Our target is a PF11823 family protein from the Terrabacteria group, with this sequence: MRYVALFYSHFGAIRFHGLCQKAGWSARMGPVPRALSSSCGTCVRYEGERPCPVPTMPEEVEGIFEEEEEGYRKVFARED

We start from this antibody Fv: VH: QVHLQQSGAELMKPGASVKISCKATGYTLSKYFTEWVKQRPGHGLEWLGEILAGDGTTHYNEKFKGKATFTTDTSSNTAYMQLSSLTSEDSAVYYCSRLDAELDEYYWGQGTSVTVSS VL: DIVMTQATPSIPVTPGESVSISCRSNKSLFEGKRNDILYWFLQRPGQSPRLLIFRASNRASGVPDRFSGSGSGTAFTLRISRVEAADVGIYFCLQMLEVPITFGAGTKLELK

This is the structural model for those sequences.
Amino acid sequence: MRYVALFYSHFGAIRFHGLCQKAGWSARMGPVPRALSSSCGTCVRYEGERPCPVPTMPEEVEGIFEEEEEGYRKVFARED
Amino acid sequence: QVHLQQSGAELMKPGASVKISCKATGYTLSKYFTEWVKQRPGHGLEWLGEILAGDGTTHYNEKFKGKATFTTDTSSNTAYMQLSSLTSEDSAVYYCSRLDAELDEYYWGQGTSVTVSS
Amino acid sequence: DIVMTQATPSIPVTPGESVSISCRSNKSLFEGKRNDILYWFLQRPGQSPRLLIFRASNRASGVPDRFSGSGSGTAFTLRISRVEAADVGIYFCLQMLEVPITFGAGTKLELK
């Protein structure tokens, strides 16, 4: 499945990308798609078997979306 | 052991181009961003940008877009920065560094002095 | 761009004294619940920068406990207790909340 992760900081995007690489997942950093918004302008687009490559969602992750043919479906949102 | 070895000092004429190398040992270049930083006396440190060798992701500081170009050679585990159309404003020490955001580690090369004579 | 300000360019000290170095940002560096994406480096004469403090208050490996970082949001302080001759150099703050990564202009610590 293809995902887009959003972050609170550029630091967070770098860290999450590294986690995807450790899991052997295809991952690329890039600008946040126009249909989405986040606290920082950098996202990670990746392919994996599940939304997160590690058991505990990192605090840096603001949200995760599954890529669909014509949009995005939210699969993780930070709870307050 | 993580180490970043930069190429030697460069004496350049205005209008020329120069290419600085940054050889990584102790880690695989494709797994980490390589950061490039400029230091001039009286101007402090300026971030030029970063490159990730694995997927070619590149972020330039808009101020230096067109001046600096980043490339990598994964077979030699080496990052490069080219400076084009050199002027006296480009005379500086240039650093490469590696950020490991998971471990909060930040390693720097020894610096490369570029001097552009008038 | 996030502007990092170190208002004091130079601080003369006598060995054994304590000093504080200030760094301010024009935007909150707070990420999530308890992280400020703020770093402190020391550059000794003729050397490359060395990481002292990561994420505002955490000492990097091998850094003596007489160095401490404090502050949050937009105002940060590096404190050096019992300054030694080896502490001479330029101290920089930097942020990695967003690109471009930006640095303070530096504060030079020098012996009287």
């Amino acid at each position: 499945m293809r995902y887009v992760a959003l972050f609170y900081s550029h630091f967070g995007a770098i860290r999450f990308h590294g986690l995807c690489q450790k899991a052997g997942w295809s991952a690329r950093m890039g600008p946040v798609p126009r249909a989405l918004s986040s606290s920082c302008g950098t996202c990670v687009r990746y392919e994996g078997e599940r939304p997160c490559p590690v058991p505990t969602m990192p605090e840096e992750v603001e949200g995760i979306f599954e890529e669909e043919e014509e949009g995005y479906r939210k699969v993780f949102a930070r709870e307050d | 052991q993580v180490h970043l070895q930069q190429s030697g000092a460069e004496l350049m004429k205005p209008g020329a181009s120069v290419k600085i190398s940054c050889k990584a040992t102790g880690y695989t270049l494709s797994k980490y961003f390589t950061e490039w930083v400029k230091q001039r006396p009286g101007h402090g440190l300026e971030w030029l940008g970063e490159i990730l060798a694995g997927d070619g992701t590149t972020h330039y500081n808009e101020k230096f877009k067109g001046k600096a170009t980043f490339t990598t050679d994964t077979s030699s585990n080496t990052a490069y920065m080219q400076l084009s159309s050199l002027t006296s404003e480009d005379s500086a020490v240039y650093y490469c560094s590696r950020l490991d955001a998971e471990l909060d580690e930040y390693y720097w090369g020894q610096g490369t002095s570029v001097t552009v004579s008038s | 761009d996030i502007v990092m300000t170190q208002a004091t360019p130079s601080i003369p000290v006598t060995p054994g004294e304590s000093v504080s170095i200030s760094c301010r940002s024009n935007k909150s560096l707070f990420e999530g619940k308890r992280n400020d994406i703020l770093y402190w480096f020391l550059q000794r004469p003729g050397q490359s920068p060395r990481l002292l403090i990561f994420r505002a208050s955490n000492r990097a490996s091998g850094v003596p406990d007489r160095f401490s970082g404090s502050g949050s949001g937009t105002a940060f302080t590096l404190r050096i207790s019992r300054v030694e001759a080896a502490d001479v150099g330029i101290y920089f703050c930097l942020q990695m909340l967003e690109v471009p990564i930006t640095f303070g202009a530096g504060t030079k610590l020098e012996l009287k």

Every structure and binding outcome here is a computed prediction, and nothing has been measured.

The first mutant is H:Glu50Asp/L:Leu97Val, and its predicted effect on affinity is neutral. H: and L: mark the binder's heavy and light chains, each numbered sequentially, while target residues have no prefix. Originally, H:Glu50 hydrogen-bonds to His10, and L:Leu97 bonds to it backbone to backbone. The mutant cannot be placed reliably, so we cannot tell whether those bonds survive. We keep the starting design.

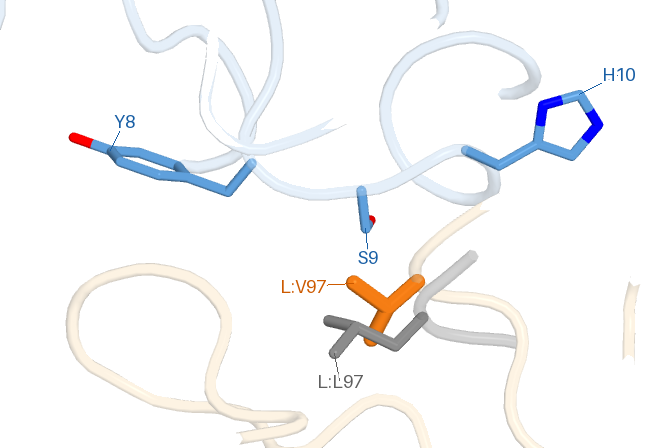
L:Leu97Val is shown near Tyr8, Ser9 and His10, with the old side chain gray, the new one orange and target residues blue. These views use one predicted model apiece and draw its polar contacts as dashes; some don't hold up in repeat predictions, and the text doesn't count them.

The binder bearing H:Phe33Asp/H:Leu99Trp is predicted to engage the target less tightly than the starting design. Both original residues rest against Ile14, and H:Phe33 also meets Met29. The new contacts are uncertain, but either a charge or extra bulk could disturb this hydrophobic patch.

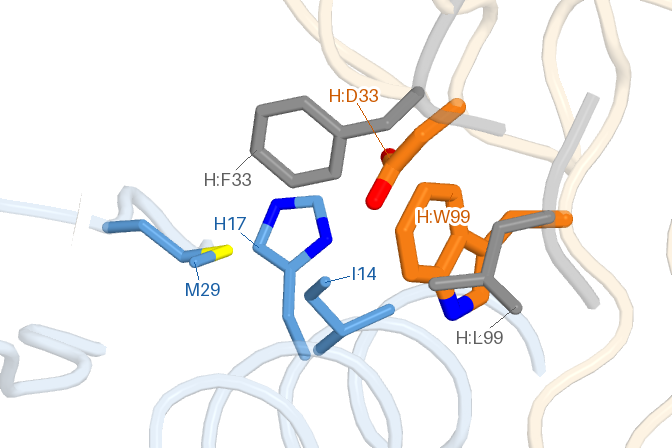
H:Phe33Asp/H:Leu99Trp appears with the target's Ile14, His17 and Met29.

Consider L:Ile37Phe. Its computed affinity is lowered. The isoleucine lies against Phe11, and with phenylalanine no dependable binding arrangement emerges. Aromatic rings can pair well, but perhaps there is too little room here.

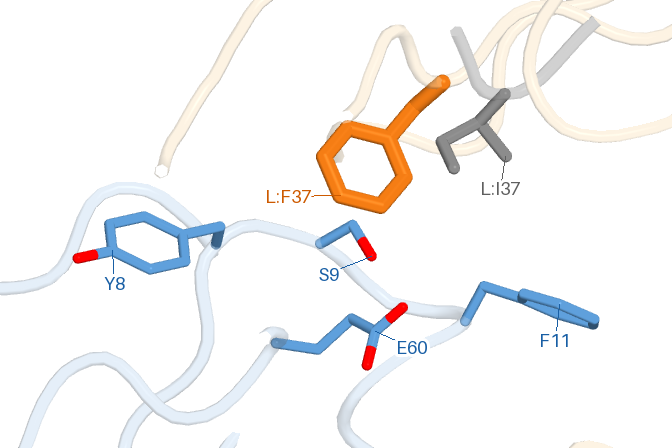
L:Ile37Phe is drawn with the target's Tyr8, Ser9, Phe11 and Glu60.

In the modelled complex, H:Asp55Leu/H:Glu102Gln reduces affinity. H:Asp55 sits against Arg28, and H:Glu102 forms a salt bridge with Lys22. The mutant's placement is unresolved, but removing negative charges opposite positive ones is a plausible cost, whichever change matters more.

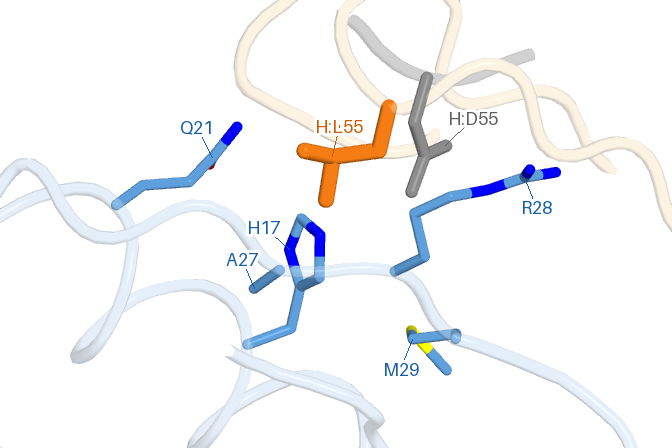
H:Asp55Leu is laid onto the earlier design's pose, near the target's His17, Gln21 and Arg28.

H:Leu52Phe/L:Ile37Leu is expected to make a tighter binder. In the second heavy-chain binding loop, H:Leu52 contacts His17, and the larger phenylalanine reaches Gln21 as well. Meanwhile, L:Leu37 only grazes Ser9 and Phe11, and L:Met96 loses its backbone hydrogen bond to Phe11. The ring's wider reach may explain the gain, though neither change is tested alone. We carry both forward in the best design so far.

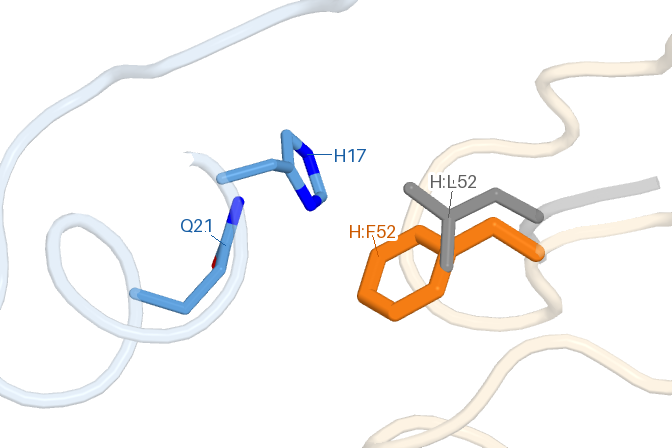
H:Leu52Phe is shown beside the target's His17 and Gln21.

Grafting L:Asn35His onto that design loosens its predicted grip. Neither side chain, in the first light-chain loop, makes lasting contact with the target. H:Glu50 loses its packing against His10, but the contacts do not clearly explain the result.

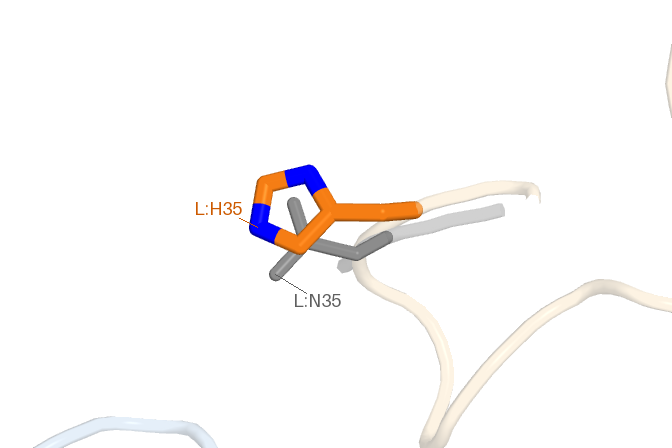
L:Asn35His is shown with no target residue close enough to draw.

For L:Gly32Glu, the prediction is a large loss of affinity. The glycine only brushes Tyr8, and the mutant has no trustworthy placement. Glycine permits backbone shapes that other residues resist, so the loop may need it. An added negative charge near the target's Glu59 could also be unwelcome.

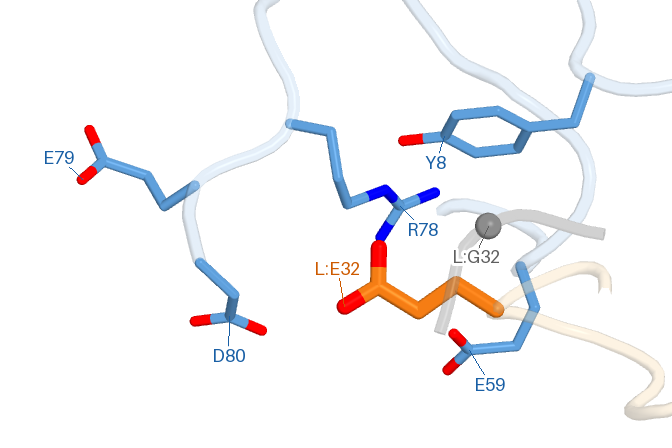
L:Gly32Glu is overlaid on the earlier design's pose, with the target's Tyr8, Glu59, Arg78, Glu79 and Asp80.

With H:Leu99Ile/L:Glu31Asp, the binder is modelled to hold the target less tightly than the best design so far. H:Leu99 touches Phe11, whereas isoleucine finds no consistent partner. L:Glu31 contacts Tyr8, Ser9 and Glu60 and hydrogen-bonds to Ser9, but the shorter aspartate keeps only Tyr8. Elsewhere, the light chain gains contacts, including the backbone bond to Phe11, while the heavy chain loses packing on His10 and Ile14. Even conservative changes alter reach and branching, which may be the trouble here.

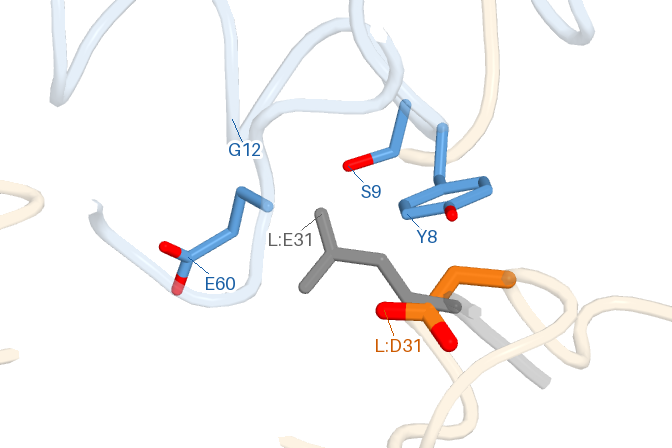
L:Glu31Asp appears with the target's Tyr8, Ser9, Gly12 and Glu60.

Now take H:Phe33Lys/H:Glu50Met. Predicted affinity falls. Lysine gives up Met29 and scarcely reaches Ile14, while methionine trades the hydrogen bond to His10 for packing against Phe11 and Ile14. The binder shifts, making new contacts with Ile14, Gln21 and Lys22 but breaking the salt bridges from H:Asp55 to Arg28 and from H:Glu102 to Lys22. The gains apparently fail to cover those losses.

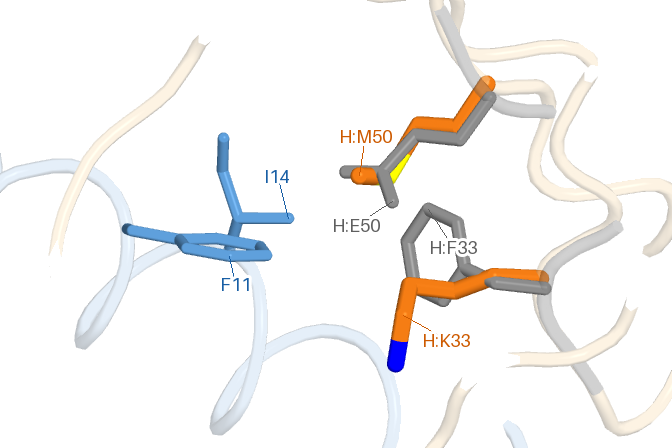
H:Phe33Lys/H:Glu50Met is shown with the target's Phe11 and Ile14, the old binder laid onto the new pose.

H:Thr57Ser is, by computation, a strongly affinity-reducing change. The threonine makes only glancing contact with Arg28 and Met29, and the serine mutant cannot be positioned with confidence. The missing methyl group might support the loop's shape, but the contacts do not account for so large a drop.

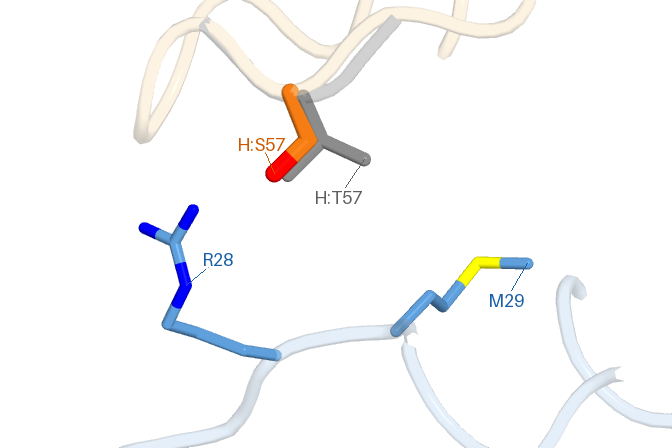
H:Thr57Ser is drawn beside the target's Arg28 and Met29.

L:Ile101Phe likely gives a tighter binder, according to the prediction. Isoleucine, in the third light-chain loop, has no persistent target contact, but phenylalanine reaches His10. This change stands alone, and its new ring contact probably explains the benefit. H:Glu50 again loses packing against His10, so that loss need not be harmful. This mutant becomes the best design so far.

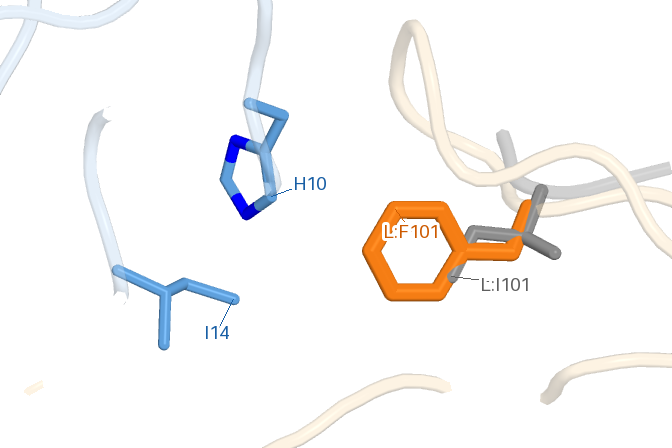
L:Ile101Phe appears with the target's His10 and Ile14.

Adding H:Asp55Trp greatly loosens the modelled grip. The aspartate holds Arg28 through a salt bridge and a hydrogen bond involving the backbone. We cannot say where tryptophan settles, but it is bulky and cannot supply that charge. Together with the earlier mutant carrying leucine here, this suggests that the site prefers a small acidic residue.

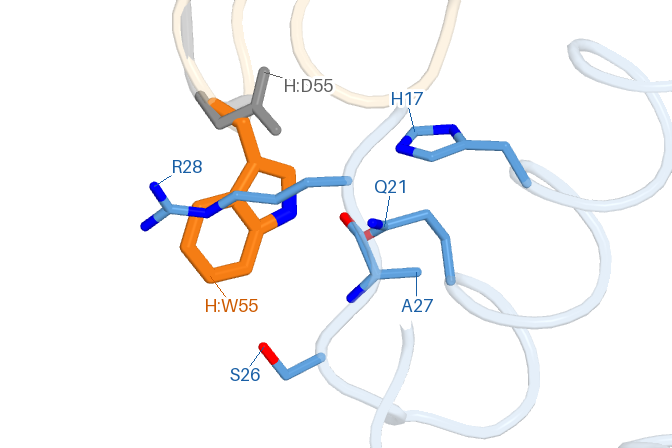
H:Asp55Trp is shown with the target's His17, Gln21, Ser26, Ala27 and Arg28.

For H:Ala101Tyr, the computed verdict is sharply reduced affinity. Alanine, in the third heavy-chain loop, nestles against Phe11, Ile14 and Arg15. Tyrosine keeps Phe11 and Arg15, adding contact with Gly18 and a backbone hydrogen bond to Arg15. However, both this position and H:Leu99 lose Ile14. A small side chain seems to fit better, despite tyrosine's new interactions.

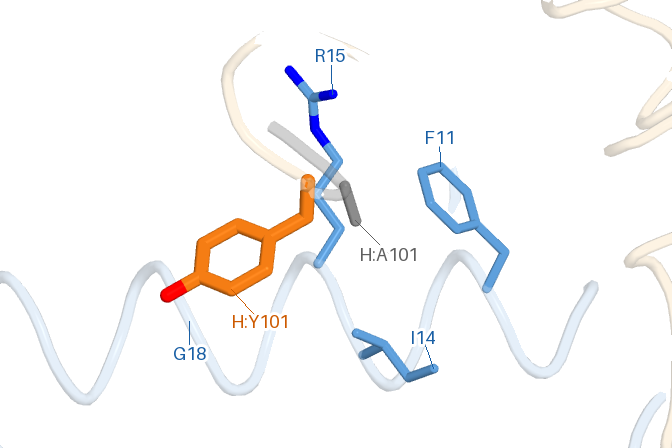
H:Ala101Tyr is drawn among the target's Phe11, Ile14, Arg15 and Gly18.

The binder carrying L:Met96Leu/L:Leu97Met is predicted to engage more tightly than the best design so far. L:Leu96 preserves both the packing and the backbone hydrogen bond with Phe11. L:Met97 retains the backbone bond to His10, and now also lies against Ser9. That added contact may help, although we cannot separate the two changes. H:Leu99 loses Ile14 here too, so that contact appears dispensable. We keep both changes.

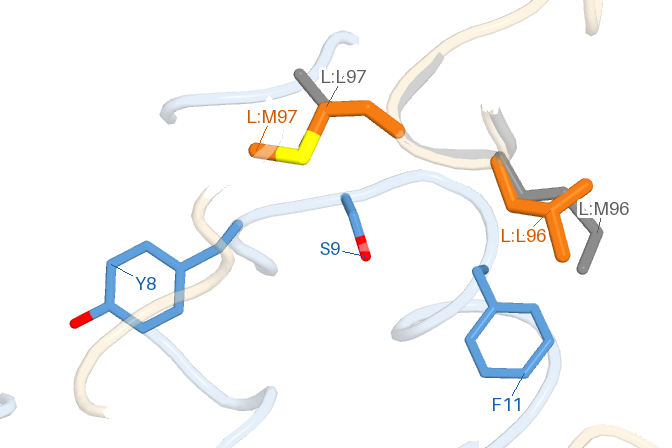
L:Met96Leu/L:Leu97Met appears with the target's Tyr8, Ser9 and Phe11.

Consider L:Val99Leu. Expected affinity is about the same. Both side chains rest against His10, and leucine's extra carbon finds no new partner, so we stay with valine.

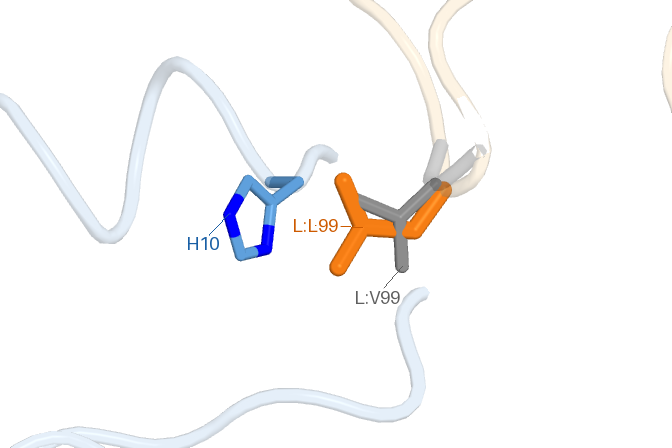
L:Val99Leu is shown beside the target's His10.

The best design overall is therefore H:Leu52Phe/L:Ile37Leu/L:Met96Leu/L:Leu97Met/L:Ile101Phe. It is predicted to bind far better than the starting design, and its interface is modelled with confidence.

Here is its sequence: VH: QVHLQQSGAELMKPGASVKISCKATGYTLSKYFTEWVKQRPGHGLEWLGEIFAGDGTTHYNEKFKGKATFTTDTSSNTAYMQLSSLTSEDSAVYYCSRLDAELDEYYWGQGTSVTVSS VL: DIVMTQATPSIPVTPGESVSISCRSNKSLFEGKRNDLLYWFLQRPGQSPRLLIFRASNRASGVPDRFSGSGSGTAFTLRISRVEAADVGIYFCLQLMEVPFTFGAGTKLELK

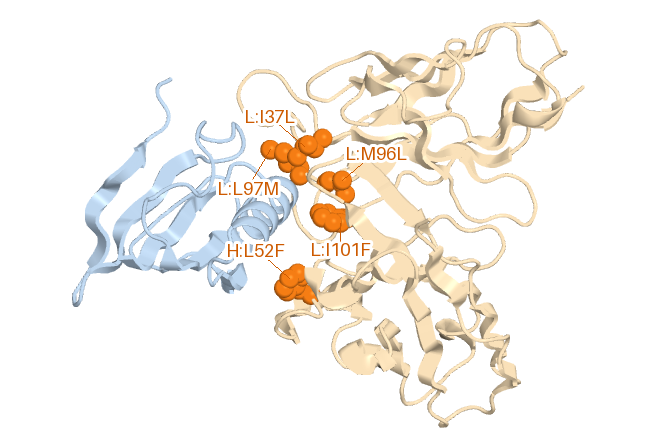
The whole final complex is shown with the target pale blue, the binder pale orange and the changed side chains as orange spheres.

So what does this target want? The predictions favor a binder that surrounds Ser9, His10 and Phe11. That means an aromatic ring at L:101 and valine or leucine at L:99 against His10, with a hydrogen bond from H:Glu50. It also means aliphatic side chains at L:37, L:96 and H:99 against Phe11, backbone bonds from L:96 and L:97, and the reach of L:Glu31 and L:Met97 toward Ser9.

Beyond that core, they favor phenylalanine at H:33 over Ile14 and Met29 and at H:52 over His17 and Gln21, with acidic residues at H:55 and H:102 facing Arg28 and Lys22. Several of these preferences rest on paired changes and remain tentative. The predictions argue against removing those acids, against large rings at L:37, H:55 or H:101, and against assuming that L:Gly32, L:Asn35 and H:Thr57 are free to change just because they make little contact with the target.